# Substitutions in a minibinder against a Clostridium HNH endonuclease

The target is an HNH endonuclease from Clostridium.

Target sequence: MGLKKCCPRCNKNIIDYSVKYCDECSKKVAKDKKENDKQYNKYVRQVRDKQYTDFYVSKEWKIVSNIVKHKYKGLCIMCQLQDDRVNPYDVIHHVLELKTNEGWEHRFDVDEGLVPLCHAHHNLLHGNYNDEKIKMLRELIKEYKKIYESM

Starting binder: MDLREILKALLKALNPLLDFLLSKFGDDGYVRRNGNDFSSFFGNSPTYLLLYIYSRVFRLRRKELRREKENQ

All structures here are computed rather than measured, as is every verdict on whether binding rises, falls or holds.

## D27S/Y30F/F58Y/R59Y

Binder Asp27 grazes target Lys62, Tyr30 meets target Tyr56, Phe58 nestles among target Gln80, Leu81, Tyr144, Ile147 and Met151, and Arg59 pairs with target Asp84. How should target engagement respond?

It is probably much weaker, with no reliable pose. A hydroxyl in a greasy pocket or the lost salt bridge could be responsible. The starting design remains the reference, the best so far.

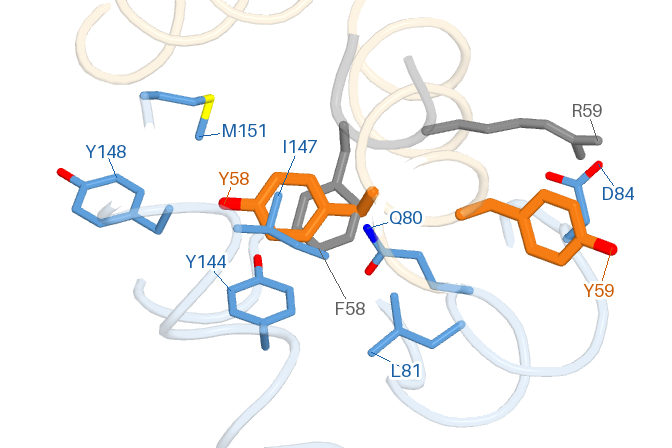
F58Y/R59Y near target Leu81, Asp84 and Tyr144, with old side chains gray, new ones orange and target residues blue. Only one of the repeated predictions is pictured each time, with dashes for its possible hydrogen bonds; only those that persist from model to model count as bonds in the text.

## Y30K/L65A

Binder Tyr30 rests on target Tyr56, and Leu65 on target Ile147. Is this pair expected to help or harm?

Neither, really, so the reference stands. Lys30 finds no lasting partner and Ala65 only grazes Ile147, suggesting that both original contacts are peripheral.

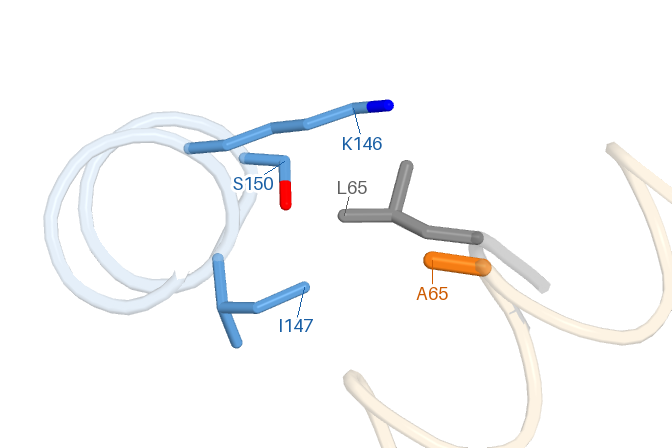
L65A beside target Lys146, Ile147 and Ser150.

## N15S/F25A/G26D

Binder Asn15 brushes target Lys73. Phe25 and Gly26 make backbone hydrogen bonds to target Lys69, and Gly26 also to target Tyr89. Does the mutant raise, lower or preserve predicted binding?

It preserves it and is set aside. Only a faint touch from Ala25 to Lys69 remains, so those bonds look dispensable.

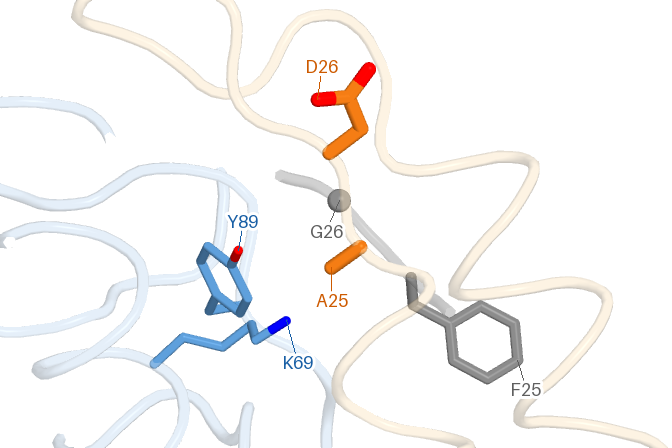
F25A/G26D near target Lys69 and Tyr89.

## R32L/F38P/L51I

Binder Arg32 skims target His119, Phe38 lies on target Pro88, and Leu51 on target Lys73 and Leu75. What follows for engagement?

Probably no change, and the reference stays. In a shifted pose, Leu32 skims target Val91 and His122, Pro38 meets target Tyr89 and Asp90, and Ile51 keeps Leu75. Gains may offset losses.

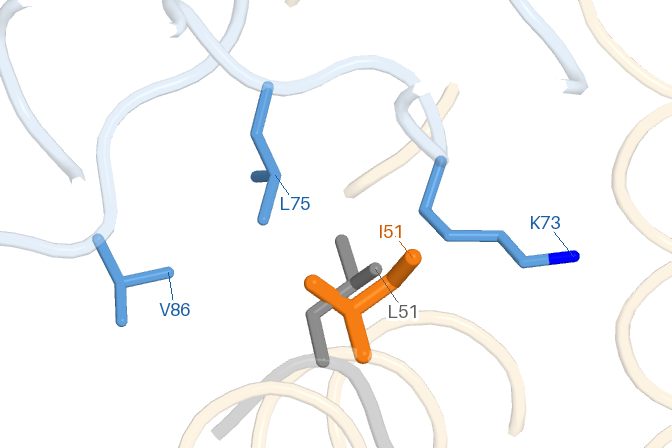
L51I near target Lys73, Leu75 and Val86.

## N15S/N34G

Binder Asn15 lightly touches target Lys73, while loop residue Asn34 has no stable partner. Do these substitutions help or harm?

They are predicted to help, and the mutant becomes the reference. Neither new residue makes steady contact, though binder Tyr54 gains target Leu75. Glycine may ease the loop's turn, but the contacts leave the gain largely unexplained.

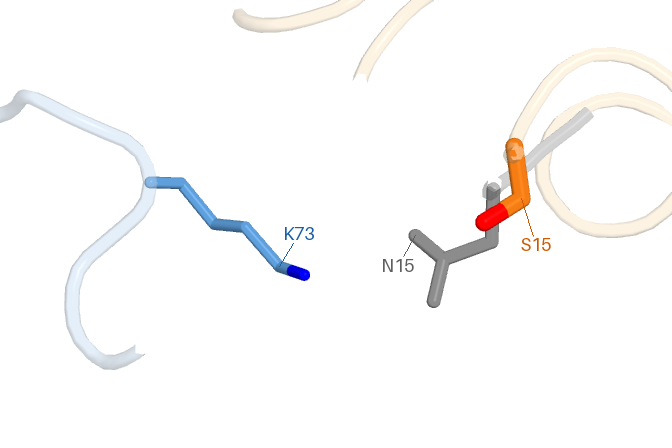
N15S beside target Lys73.

## D27R/G35A/F38A

Binder Asp27 and Gly35 make no steady contact, and Phe38 covers target Pro88. Does computed binding rise, fall or hold?

It holds, and nothing is carried forward. None of the new residues engages the target and Tyr54 leaves target Leu75, so the ring at 38 seems optional.

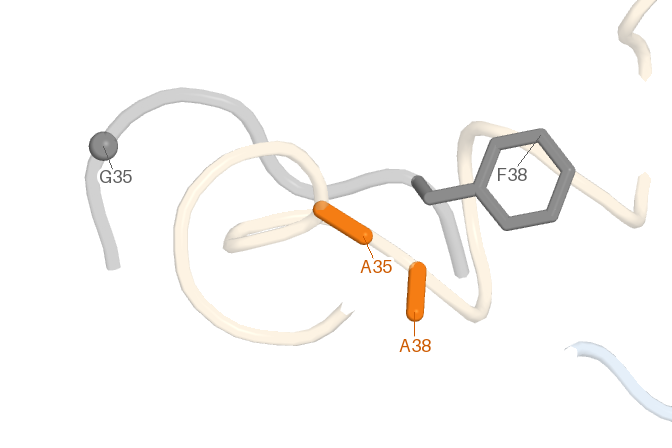
G35A/F38A, with the old binder laid onto the new pose and no target residue close enough to draw.

## D28I/F58V/R61H

Binder Asp28 skirts target Tyr56, Lys62 and Ser65. Phe58 fills the pocket around target Leu81, Tyr144 and Ile147, while Arg61 lies along target Ile147 and Met151 and hydrogen-bonds to target Ser150. What is the likely consequence?

Engagement is probably far weaker, and the mutant is dropped. No dependable pose emerges. Valine may underfill the pocket, though its effect is not isolated.

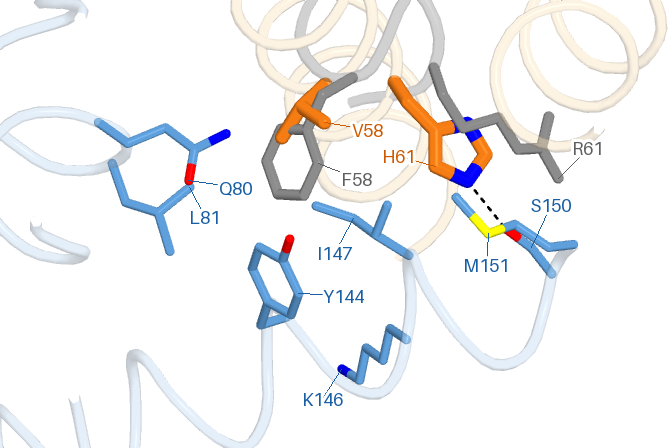
F58V/R61H near target Leu81, Tyr144, Ile147 and Ser150.

## D28K/R61L

Binder Asp28 again starts with only glancing contacts, and Arg61 with its hydrogen bonds to target Ser150. Help or harm?

Neither, by prediction, so the reference is unchanged. Lys28 has no partner and Leu61 keeps target Ile147. As the pose moves, binder Leu11 and Lys12 reach target Met151 and Ser15 bonds to target Lys73, perhaps compensating.

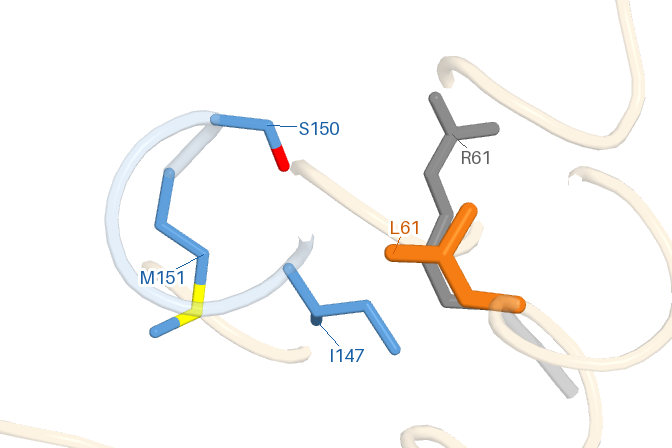
R61L beside target Ile147, Ser150 and Met151.

## F38A/S55V/R61L

Binder Phe38 sits on target Pro88, Ser55 scarcely reaches target Leu75, Gln80 and Val86, and Arg61 bonds to target Ser150. Is modelled binding raised, lowered or preserved?

It is raised, giving a new reference. The pose shifts, Ala38 lets go, Leu61 rests on target Ile147, and Val55 fits against Gln80 and Val86. Since F38A and R61L each appeared in neutral mutants, valine's added nonpolar surface is a plausible, unproven cause.

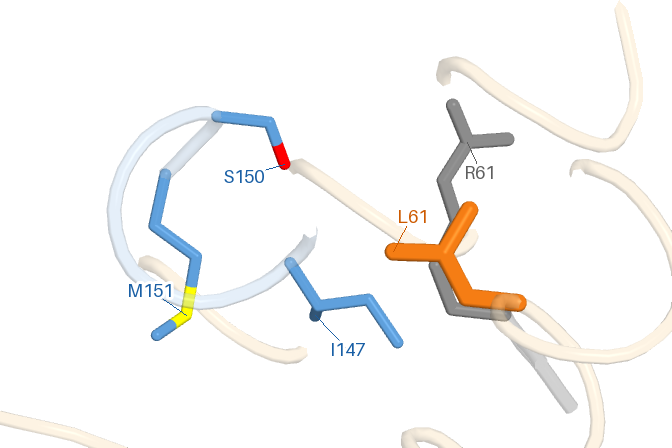
R61L with target Ile147, Ser150 and Met151.

## Y30D/R32V

Binder Tyr30 now hydrogen-bonds to target Lys73's backbone and touches target Gly74 and Pro88. Arg32 bonds to that proline's backbone and pairs with target Asp90. How should engagement respond?

Probably with no change, leaving the reference in place. Asp30 hydrogen-bonds to target Tyr89, while Val32 just brushes Asp90. These loop contacts appear exchangeable.

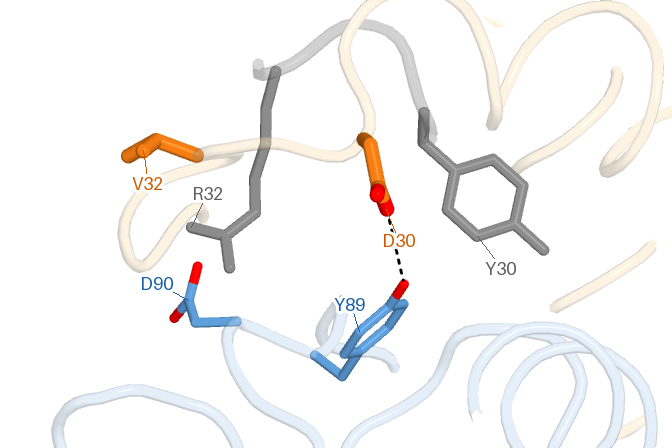
Y30D/R32V near target Tyr89 and Asp90, with the old binder laid onto the new pose.

## D19I/Y54S

Binder Asp19 forms a salt bridge with target Lys73. Tyr54 leans on that lysine and hydrogen-bonds to target Tyr144. Does replacing them help or harm?

It harms predicted binding greatly and is rejected. No trustworthy pose is found, perhaps because Lys73 loses both its countercharge and its aromatic cover.

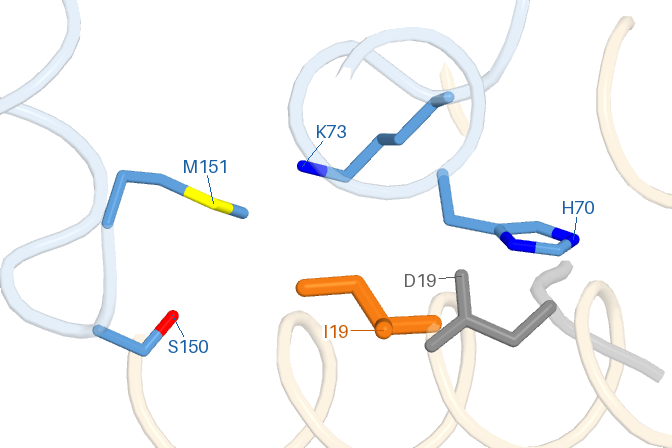
D19I near target His70 and Lys73.

## L11K/F58A

Binder Leu11 touches target Met151, and Phe58 contacts target Leu81, Tyr144 and Ile147. Does computed binding go up, go down or stay level?

It drops sharply, so the reference stays. In an altered pose, Lys11 bonds to target Tyr148's backbone and Ala58 touches only that tyrosine. Binder Arg62 also nears the like-charged target Lys146. The vacated pocket is a likely culprit.

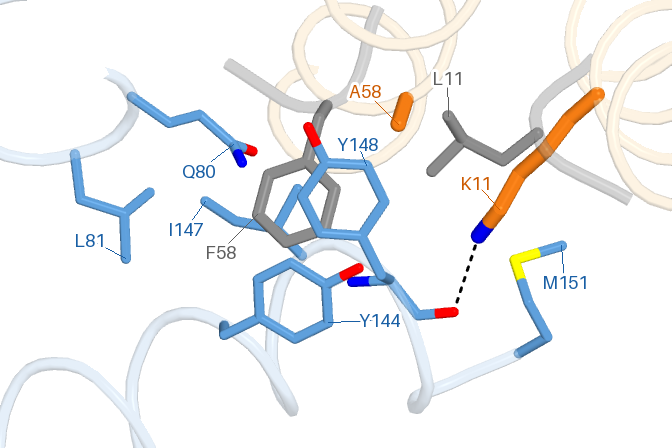
L11K/F58A near target Leu81, Tyr144, Tyr148 and Met151.

## L11M/F41T/Y52F/Y54T

Binder Leu11, Phe41 and Tyr52 meet target Met151, Pro88 and Val86 respectively, and Tyr54 links target Lys73 and Tyr144. What consequence is predicted?

Much weaker engagement, without a credible pose, and the mutant is discarded. A small residue again replaces Tyr54, hinting that its ring matters, though losing Phe41 could contribute.

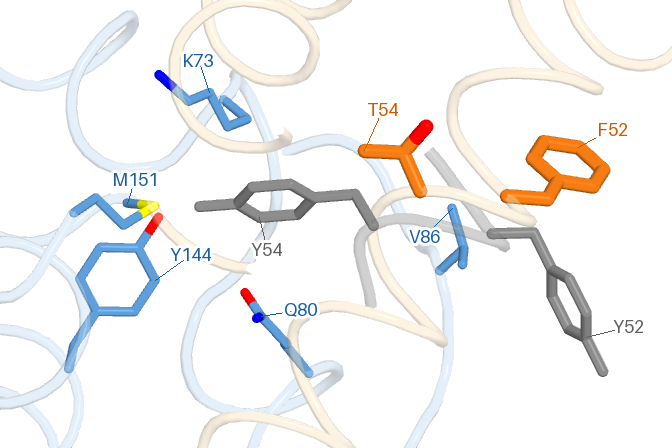
Y52F/Y54T near target Lys73, Val86 and Tyr144, with the mutant laid onto the earlier design's pose.

## L22N/Y30E/L51W/V55L

Binder Leu22 lies against target Lys69, His70, Lys73 and Gly74, and Tyr30 against target Lys73, Gly74 and Pro88. Leu51 touches target Leu75 and Val86, and Val55 target Gln80 and Val86. Are these substitutions expected to help or harm?

They harm markedly and are not kept. Asn22 hydrogen-bonds to Lys69 but leaves Lys73, Glu30 disengages, Trp51 retains only Leu75, and Leu55 slides toward target Asp84 and Arg85. Extra bulk at 51 and 55 may spoil a close fit.

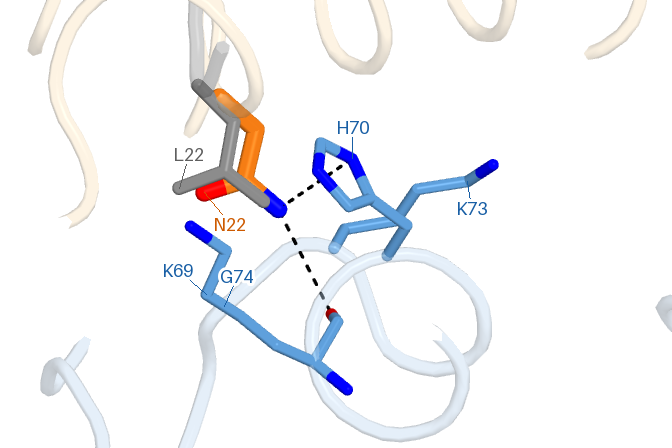
L22N near target Lys69, His70, Lys73 and Gly74.

## D27W/Y52L/R62I

Binder Asp27 grazes target Lys69, and Tyr52 meets target Val86. Arg62 bonds to target Leu81's backbone, touches target Ile147 and pairs with target Glu143. Is predicted binding raised, lowered or preserved?

It is preserved, and the reference continues. Trp27 spreads over target Lys69, Lys73 and Gly74, Leu52 keeps Val86, and Ile62 contacts Leu81, Glu143 and Ile147. New packing may repay the lost polar bonds.

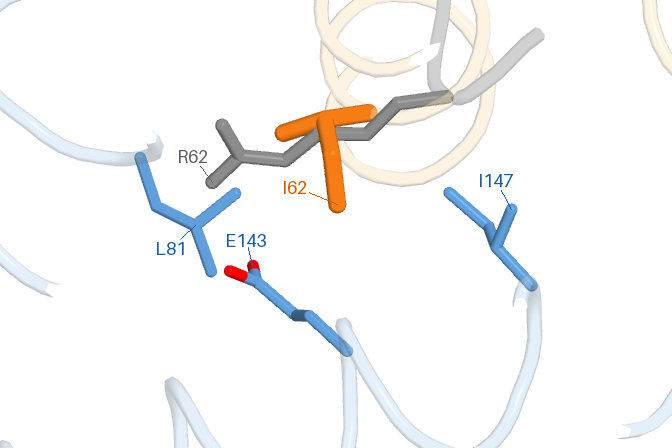
R62I beside target Leu81, Glu143 and Ile147.

## L11F/L18V/Y52D/F58L

Binder Leu11, Leu18 and Tyr52 rest on target Met151, Lys73 and Val86 respectively, and Phe58 on target Leu81, Tyr144 and Ile147. What happens to engagement?

It probably weakens greatly, so this mutant is left behind. Phe11 adds target Ile147 and Tyr148 and Val18 keeps Lys73, but Asp52 nearly loses Val86 and Leu58 misses Tyr144. A charge beside valine and a less filled pocket could both cost.

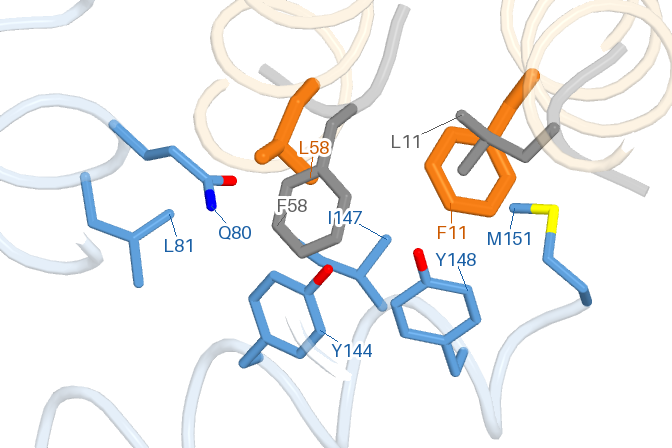
L11F/F58L near target Leu81, Tyr144, Ile147 and Met151.

## Y30A/S39R/S45G/Y48R

Binder Tyr30 contacts target Lys73, Gly74 and Pro88, Tyr48 touches target Val86, and Ser39 and Ser45 lack steady partners. Does the combination help or harm?

It is predicted to help and becomes the reference. Ala30, Gly45 and Arg48 make no lasting contact, but Arg39 hydrogen-bonds to target Asn87, lies on Pro88 and forms a salt bridge with target Asp90. Binder Phe41 and Phe42 gain Gly74 and Val86. Better anchoring of the second helix may explain the gain, though no substitution is isolated.

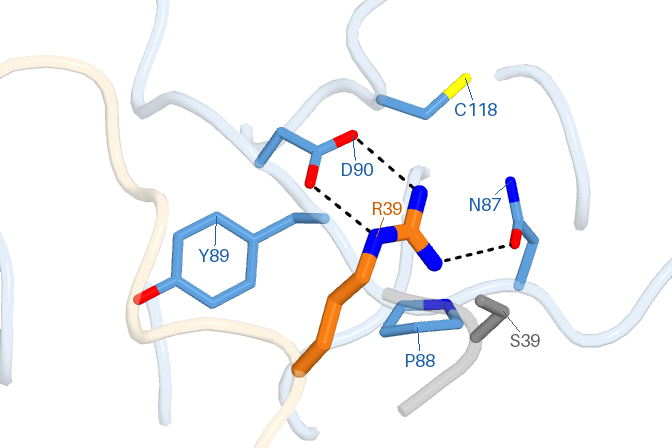
S39R near target Asn87, Pro88 and Asp90, with the old binder laid onto the new pose.

## What the predictions favor

The best design carries N15S/Y30A/N34G/F38A/S39R/S45G/Y48R/S55V/R61L. It has a confidently modelled interface and is predicted to bind far better than the start.

Final binder: MDLREILKALLKALSPLLDFLLSKFGDDGAVRRGGNDARSFFGNGPTRLLLYIYVRVFRLLRKELRREKENQ

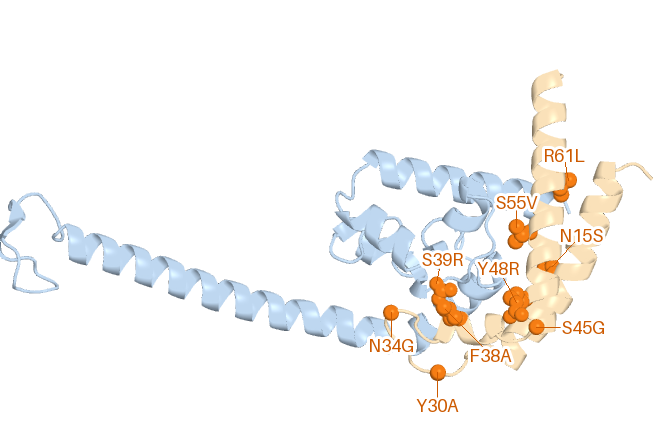
The final complex, with the target pale blue, the binder pale orange and side chains that differ from the start as orange spheres.

The predictions favor phenylalanine at binder position 58, against target Leu81, Tyr144 and Ile147. Around target Lys73, they favor the binder's aromatic Tyr54, acidic Asp19 and nonpolar Leu18, Leu22 and Leu51. Target Val86 suits hydrophobic partners, with compact valine at binder position 55, and target Asp90 suits an arginine at 39. Binder positions 30, 38, 61 and 62 appear more tolerant.

The changes to avoid are replacing Phe58, shrinking Tyr54, enlarging 51 and 55 together, and putting an acid at 52. Each warning is an inference from mutants carrying several substitutions.